The target is a putative prefoldin subunit from Trypanosoma.

Target sequence: MQQVPPEIKAMSDQLQMLLKENQELGEKKAKLIDARQRLGAQKSENEIVRDEINRLEPDSKVYKLIGPALIPQDQSDAKAIVQNRLEYINGELKRTDAAIADLENKQRSGQQKSEELFRKMQAKHSQIQRRQQQS

Starting minibinder: MRLREAARALARLIKEAAGDDDVEVSEDAAVAALRDIFGDASEDDEFDAEVVSRDGRISRYRIVHRSADGELVPEDVLEFAFILGFLTARKLPS

Predicted complex (target, then binder):
């Protein structure tokens, strides 16, 4: 054999495919982590707004910016708007966390498969080396 | 400063607090909000505006209303806060 035995090459090709698949899972996970970070920031901002509105005295005024206009808003309506946004954001966070956990499980499984294949490749290589030495 | 000048200052502060958002409060809208809050302000009345604090999420401004003779109008010491498209106007204790 001048280069790599055919059995080793087949295993190497399979290992390369597993590593590429795991890299693709990592890329998907990175996008979800970025999305989770943005949702967390949005949640924190809406919590600040909720707390600010909750601190207002009954005669305090609230305006909502719509385009270039400031529209007077009842405090109860403003509270409801912010609470509805928080409920939506929390739902999105829950779904995003579940998707990240799923990808982490797939990455862990792929890593285990790659490690098993690498061990098999080493064992086969050692077997070939021993046969060459005995001749 | 006069009412329209204070309204321009408020609109600028809202735009700064919004950051890179394409937020543009019209001067007329800011004037209408200040008239709604300050009631019977005359054109000769004066307003002092200052930034109280800036957090990347919330900005607070104080606007103090003085009559044309310079007397503080006690019920018109207000603190404004702008965050996530909401502007709140809170009276400060006298």
């Amino acid at each position: 054999m001048q280069q790599v035995p055919p059995e080793i090459k087949a295993m190497s090709d399979q290992l390369q495919m597993l590593l590429k698949e795991n890299q693709e899972l990592g890329e998907k996970k990175a996008k979800l982590i970025d999305a989770r970070q943005r949702l967390g920031a949005q949640k924190s901002e809406n919590e600040i707004v909720r707390d600010e509105i909750n601190r207002l005295e009954p005669d305090s005024k609230v305006y909502k910016l719509i385009g270039p206009a400031l529209i007077p808003q009842d405090q109860s309506d403003a509270k409801a708007i912010v609470q509805n946004r928080l409920e939506y954001i929390n739902g999105e966070l829950k779904r995003t966390d579940a998707a990240i956990a799923d990808l982490e499980n797939k990455q862990r499984s792929g890593q285990q498969k790659s490690e098993e294949l690498f061990r098999k490749m080493q064992a086969k290589h050692s077997q070939i080396q021993r046969r060459q030495q005995q001749s | 400063m006069r009412l329209r000048e204070a309204a321009r200052a408020l609109a600028r502060l809202i735009k700064e607090a919004a950051g890179d958002d394409d937020v543009e409060v019209s001067e007329d809208a800011a004037v209408a909000a200040l008239r709604d809050i300050f009631g019977d302000a005359s054109e000769d009345d004066e307003f002092d505006a200052e930034v109280v604090s800036r957090d990347g999420r919330i900005s607070r401004y104080r606007i103090v209303h003085r009559s044309a003779d310079g007397e503080l109008v006690p019920e018109d010491v207000l603190e404004f806060a702008f965050i996530l498209g909401f502007l709140t106007a809170r009276k400060l204790p006298s």

All structures and binding effects here were computed, and only experiments could confirm them.

## Candidate 1: Thr88 and Arg90

Relative to the starting design, editing binder threonine 88 to arginine and arginine 90 to histidine was predicted to strongly disfavor complex formation. Both original residues lay on one strand and rested against target Leu56. The candidate could not be placed reliably on the target, leaving the cause unclear, and both edits were dropped.

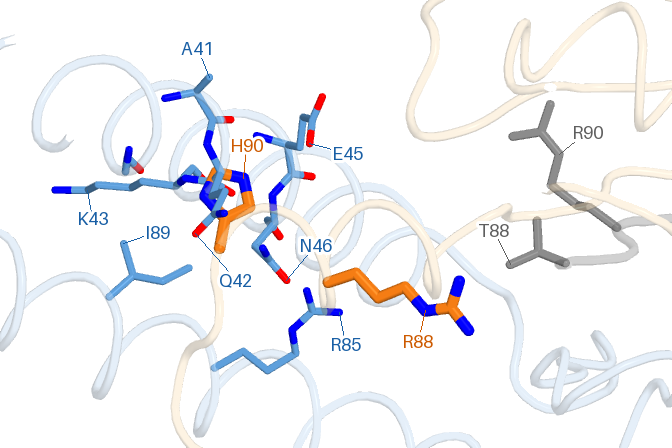
Threonine 88 to arginine and arginine 90 to histidine overlaid on the earlier pose, with old side chains gray, new ones orange, and target residues, including Gln42, Glu45 and Arg85, blue. In every panel, a dashed line is a polar contact in that particular model; the text counts only contacts that most of the models share.

## Candidate 2: Val25 and Arg90

Following the edits of valine 25 to tryptophan and arginine 90 to tryptophan, predicted binding was greatly reduced. Binder Val25, in a loop, had nestled against target Leu65 and Leu70, where a large ring may not fit. No dependable complex emerged to separate the two effects, and the starting design stayed.

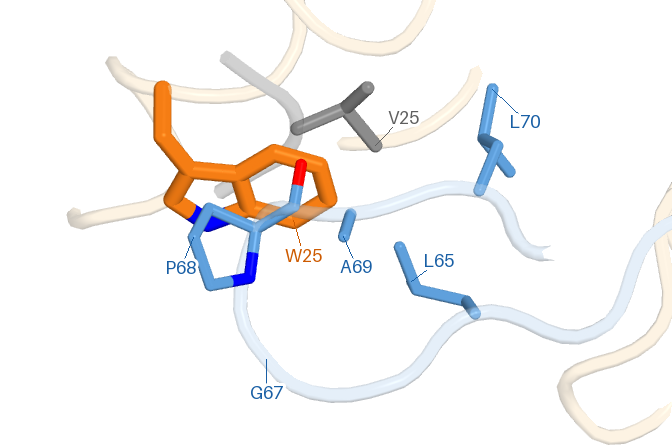
Valine 25 to tryptophan overlaid on the earlier pose, with target Leu65, Pro68 and Leu70.

## Candidate 3: Leu87

Leucine 87 to glutamate, compared with the starting design, was predicted to reduce affinity sharply and was discarded. Binder Leu87 had paired its backbone with target Tyr63 and laid its side chain against Tyr63 and Leu70. The new binding mode was uncertain, but burying a charge in this hydrophobic patch is probably costly.

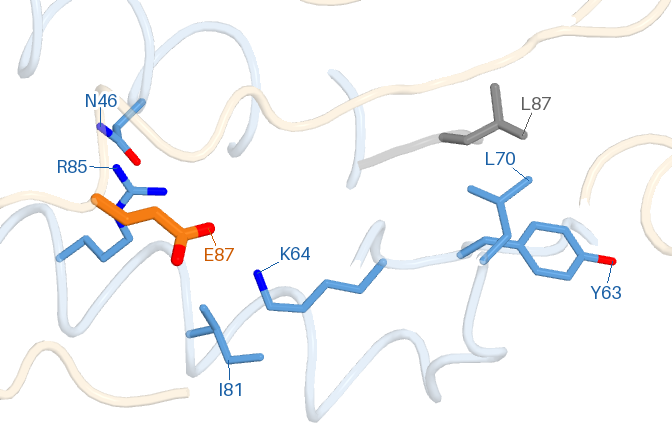
Leucine 87 to glutamate overlaid on the earlier pose, with target Tyr63, Lys64 and Leu70.

## Candidate 4: Ile37 and Leu87

Relative to the starting design, isoleucine 37 to leucine with leucine 87 to tryptophan strongly disfavored the modelled complex. Both original residues touched target Tyr63, one from a helix and one from a strand. Reshaping them may have spoiled that fit, though no reliable structure showed how. Neither edit was kept.

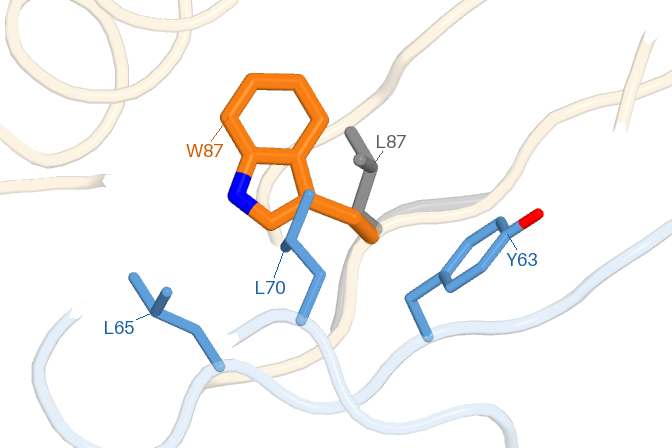
Leucine 87 to tryptophan, with target Tyr63, Leu65 and Leu70.

## Candidate 5: Ala33 and Ile37

Following the edits of alanine 33 to glutamine and isoleucine 37 to arginine, predicted binding was reduced. These binder helix positions had offered target Tyr63 a nonpolar surface, which long polar side chains may not reproduce. The candidate's placement was uncertain, and it was set aside.

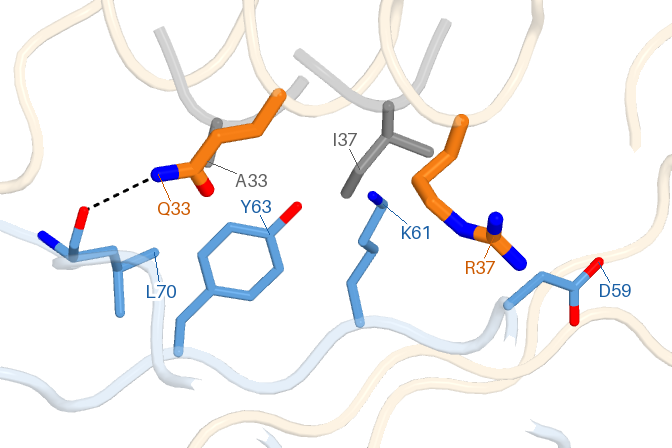
Alanine 33 to glutamine and isoleucine 37 to arginine, with target Asp59, Lys61, Tyr63 and Leu70.

## Candidate 6: Ile83 and Leu84

Isoleucine 83 to leucine with leucine 84 to asparagine, compared with the starting design, was predicted to enhance affinity. Binder Leu83 kept the contacts with target Ile48 and Val49. In the adjoining binder loop, Leu84 had leaned on target Glu45, Asn46 and Val49, whereas Asn84 hydrogen-bonded to Asn46. An amide may suit this partly polar stretch of helix, although either edit could have supplied the gain. Both were carried forward.

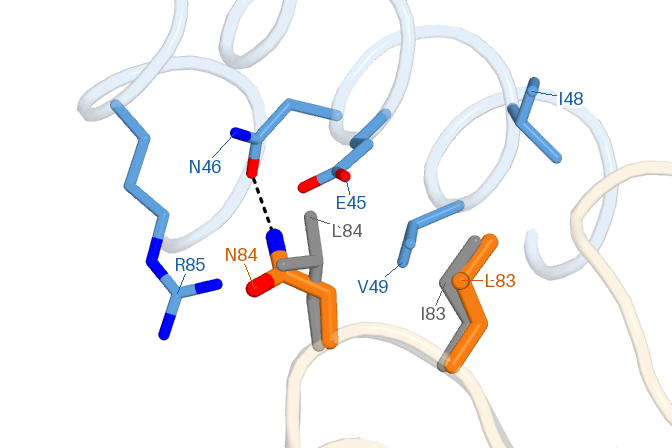
Leucine 84 to asparagine and isoleucine 83 to leucine, with target Glu45, Asn46, Ile48 and Val49.

## Candidate 7: Pro74

Relative to the best design so far, proline 74 to alanine was predicted to favor complex formation and was retained. Neither residue made lasting contact with the target, so the effect was presumably indirect. Binder Arg90 gained a salt bridge to target Glu57 and binder Leu83 reached target Glu52, while binder Arg60 lost its salt bridge to Glu52. These mixed shifts did not clearly explain the gain.

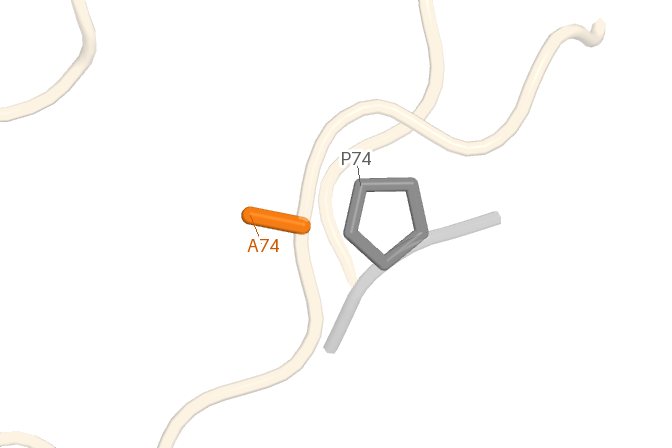
Proline 74 to alanine, with no target residue near enough to draw.

## Candidate 8: Leu87

Following the edit of leucine 87 to tryptophan, this time alone, predicted binding was reduced. Binder Trp87 kept its backbone hydrogen bond and packing with target Tyr63 but lost target Leu70. The rigid ring probably fitted this patch less well than leucine, which stayed.

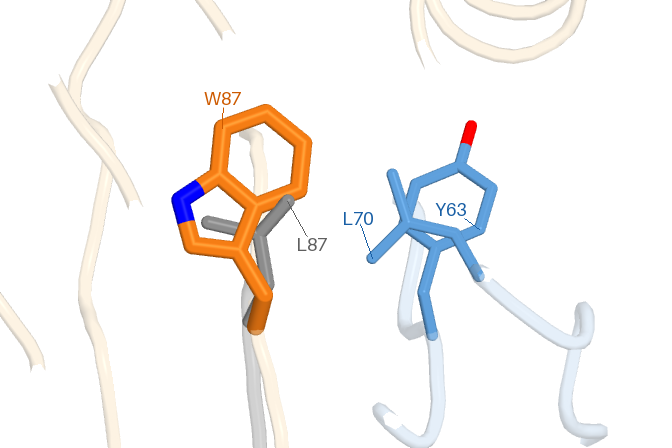
Leucine 87 to tryptophan, with target Tyr63 and Leu70.

## Candidate 9: Glu24 and Asp36

Glutamate 24 to isoleucine with aspartate 36 to tryptophan, compared with the best design so far, was predicted to reduce affinity greatly. Binder position 24 only grazed target Gly67 and Pro68 in either form. Binder Trp36 lay against target Lys61, Tyr63 and Pro72, but lacked aspartate's salt bridge to Lys61 and hydrogen bond to Tyr63. Losing those bonds plausibly outweighed the added surface, and the pair was dropped.

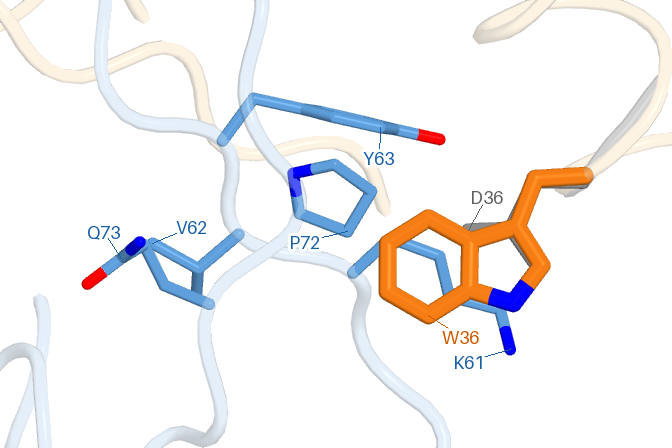
Aspartate 36 to tryptophan, with target Lys61, Tyr63 and Pro72.

## Candidate 10: Ala29 and Asn84

Relative to the best design so far, alanine 29 to leucine with asparagine 84 to glutamate disfavored the computed complex. Binder Glu84 lost the hydrogen bond to target Asn46 and brought a like charge near target Glu45. Binder Leu29 merely brushed target Ala69, where alanine had sat snugly, and binder Ser26 lost its backbone bond to target Pro68. Repulsion and crowding may both have contributed, and neither edit was kept.

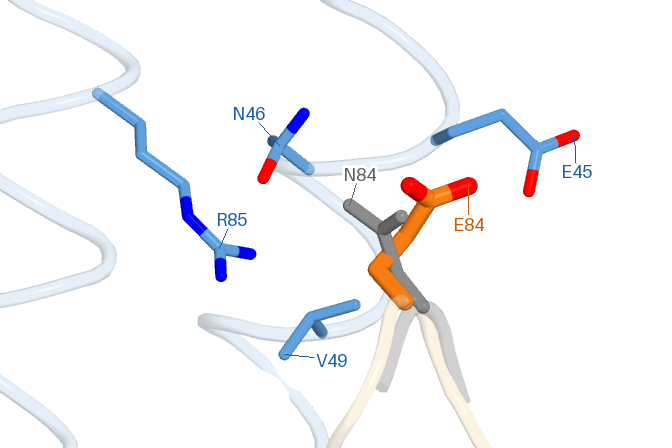
Asparagine 84 to glutamate, with target Glu45, Asn46, Val49 and Arg85.

## Candidate 11: Ala30 and Thr88

Following the edits of alanine 30 to tyrosine and threonine 88 to tyrosine, predicted binding fell steeply, and both were discarded. Binder Tyr30 pressed on target Leu70, and binder Tyr88 exchanged target Leu56 for Ile53. Meanwhile, binder Val25 lost target Leu65 and Leu70, suggesting that the larger rings made their contacts at the expense of existing ones.

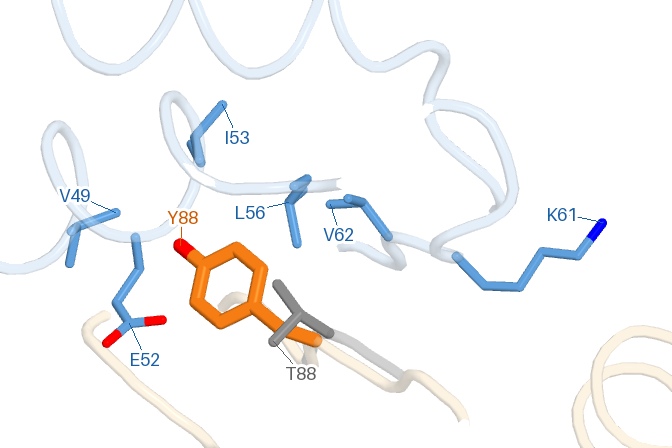
Threonine 88 to tyrosine, with target Ile53, Leu56 and Val62.

## Candidate 12: Arg57 and Phe82

Arginine 57 to aspartate with phenylalanine 82 to aspartate, compared with the best design so far, was expected to reduce affinity greatly. Binder Arg57's salt bridge to target Glu45 vanished, and binder Asp82 hardly reached target Leu65, which phenylalanine had covered. Short acidic side chains seemed ill suited to both an acidic and a hydrophobic partner, and were not retained.

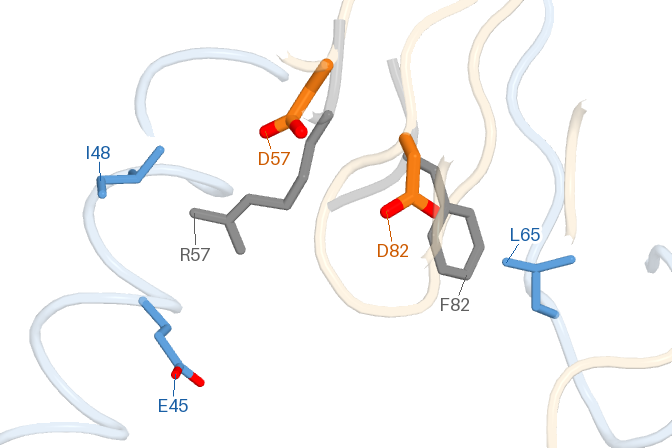
Arginine 57 to aspartate and phenylalanine 82 to aspartate, with target Glu45, Ile48 and Leu65.

## Candidate 13: Ile37 and Phe86

Relative to the best design so far, isoleucine 37 to tyrosine with phenylalanine 86 to glutamine was predicted to strongly disfavor complex formation. Binder Phe86 had sat among target Lys64, Ala78, Ile81 and Val82, whereas glutamine hydrogen-bonded to target Gln73, probably a poor exchange. Binder Tyr37 also traded packing on target Tyr63 for a backbone hydrogen bond, so the cost may have been shared. Both edits were dropped.

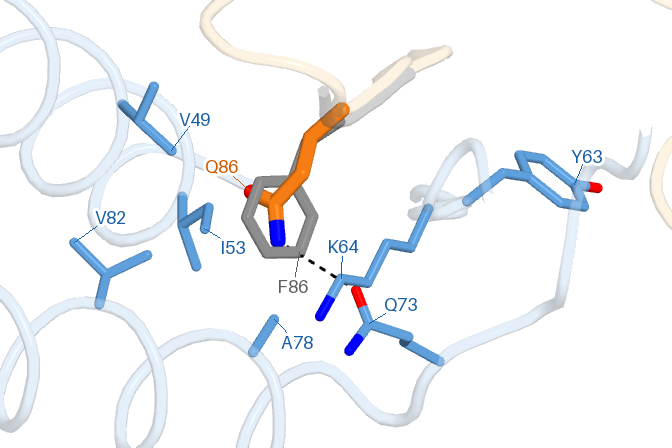
Phenylalanine 86 to glutamine, with target Lys64, Gln73, Ala78 and Val82.

## Candidate 14: Ala49 and Leu83

Following the edits of alanine 49 to isoleucine and leucine 83 to isoleucine, predicted binding was reduced. Binder Ile83 still met target Ile48 and Val49 but no longer Glu52. Binder position 49 had no stable target contact in either form, yet could have acted through the fold, so the cause remained ambiguous. Neither edit was kept.

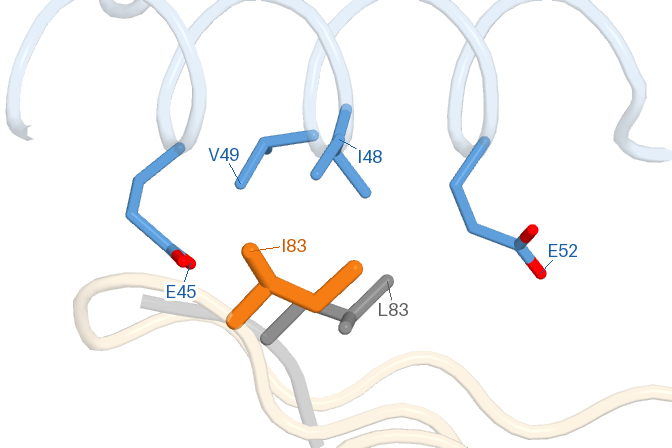
Leucine 83 to isoleucine, with target Ile48, Val49 and Glu52.

## Candidate 15: Asp36 and Phe86

Aspartate 36 to glutamate with phenylalanine 86 to aspartate, compared with the best design so far, was predicted to reduce affinity sharply and was discarded. No trustworthy arrangement emerged. A charge probably suited the pocket at target Ala78, Ile81 and Val82 poorly, and the longer binder Glu36 may have strained the bonds to target Lys61 and Tyr63.

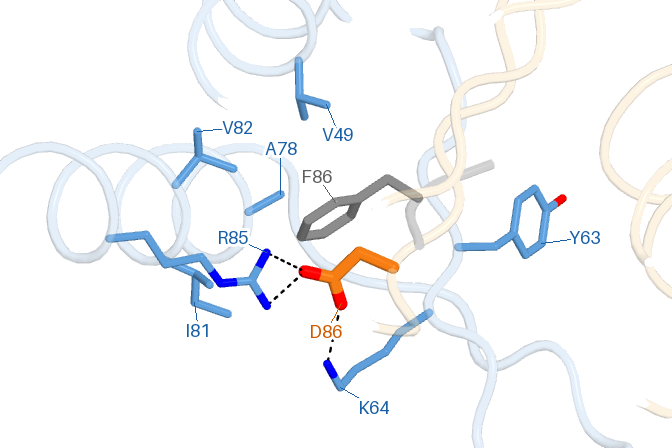
Phenylalanine 86 to aspartate, with target Lys64, Ala78, Ile81 and Val82.

## Candidate 16: Phe86

Relative to the best design so far, phenylalanine 86 to isoleucine disfavored the modelled complex. Binder Ile86 only skimmed target residues such as Val49, Ile53 and Val82, losing the ring's close packing. Hydrophobicity alone was apparently insufficient without the size and shape to fill the pocket, and phenylalanine stayed.

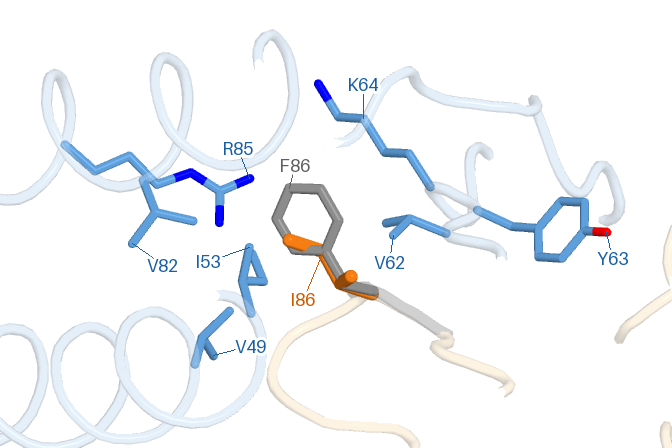
Phenylalanine 86 to isoleucine, with target Val49, Ile53, Val62 and Val82.

## Candidate 17: Glu24 and Leu87

Following the edits of glutamate 24 to alanine and leucine 87 to alanine, predicted binding was reduced, and both were set aside. Binder position 24 remained at the fringe. Binder Ala87 kept the backbone bond to target Tyr63 but lost the packing on Tyr63 and Leu70, suggesting that strand pairing benefited from side-chain support.

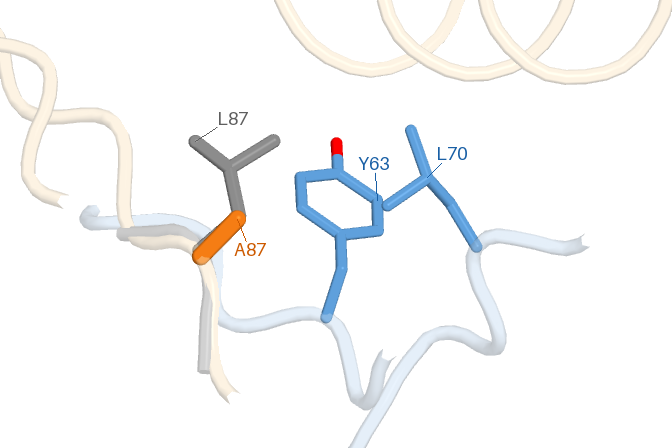
Leucine 87 to alanine, with target Tyr63 and Leu70.

## Candidate 18: Gly85 and Arg90

Glycine 85 to aspartate with arginine 90 to tyrosine, compared with the best design so far, was predicted to enhance affinity. Binder Asp85 preserved glycine's backbone bond to target Leu65 and added salt bridges to target Lys64 and Arg85. Binder Tyr90 gave up arginine's contact with target Leu56 and salt bridge to Glu57, lying instead along the target loop at Glu57, Asp59 and Ser60. Charge pairing, loop packing or both may have helped, and both edits were kept.

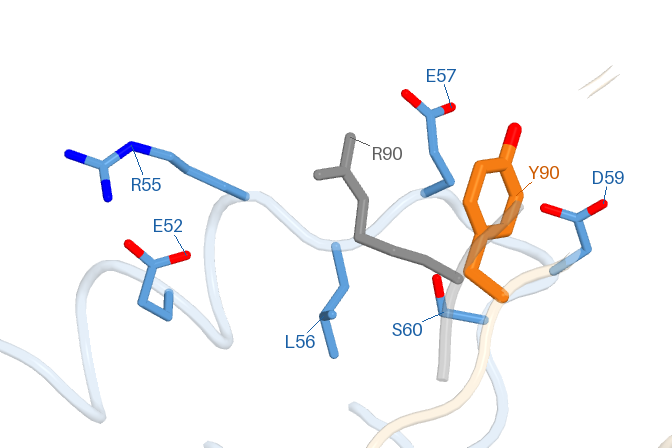
Arginine 90 to tyrosine, with target Leu56, Glu57, Asp59 and Ser60.

## The final design and what the predictions favor

Candidate 18 was the best overall, with far better predicted binding than the start. It carried proline 74 to alanine, isoleucine 83 to leucine, leucine 84 to asparagine, glycine 85 to aspartate and arginine 90 to tyrosine.

Final sequence: MRLREAARALARLIKEAAGDDDVEVSEDAAVAALRDIFGDASEDDEFDAEVVSRDGRISRYRIVHRSADGELVAEDVLEFAFLNDFLTAYKLPS

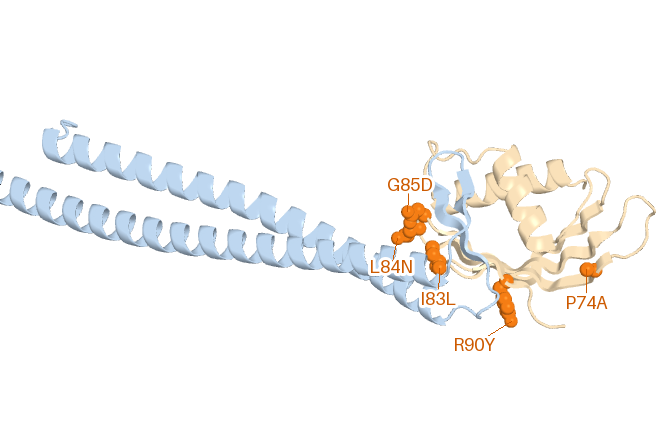
The final complex, with the target pale blue, the binder pale orange and side chains that differ from the start as orange spheres.

The predictions favor a binder whose backbone at positions 85, 87 and 89 pairs with target Leu65, Tyr63 and Lys61. Along that segment, they favor phenylalanine at 86 to fill the pocket by target Ala78, Ile81 and Val82, and leucine at 87 against target Tyr63. The binder's helix supports this with compact nonpolar residues at 29, 33 and 37.

Around this core, the preferred design matches charges: binder Asp36 with target Lys61, binder Arg57 with target Glu45, and binder Asp85 with target Lys64 and Arg85. On the binder, Leu83 with Asn84 and Asp85 with Tyr90 were favored as pairs, while Ala74 helped without steady target contact.

The predictions argue against polar or smaller residues at binder positions 86 and 87, tryptophan at 87, acids facing target Glu45 or Leu65, and bulky rings at binder positions 25, 30, 36 and 88. Many of these cautions rest on paired edits, so the firmest are those tested alone: avoid isoleucine at 86, and glutamate or tryptophan at 87.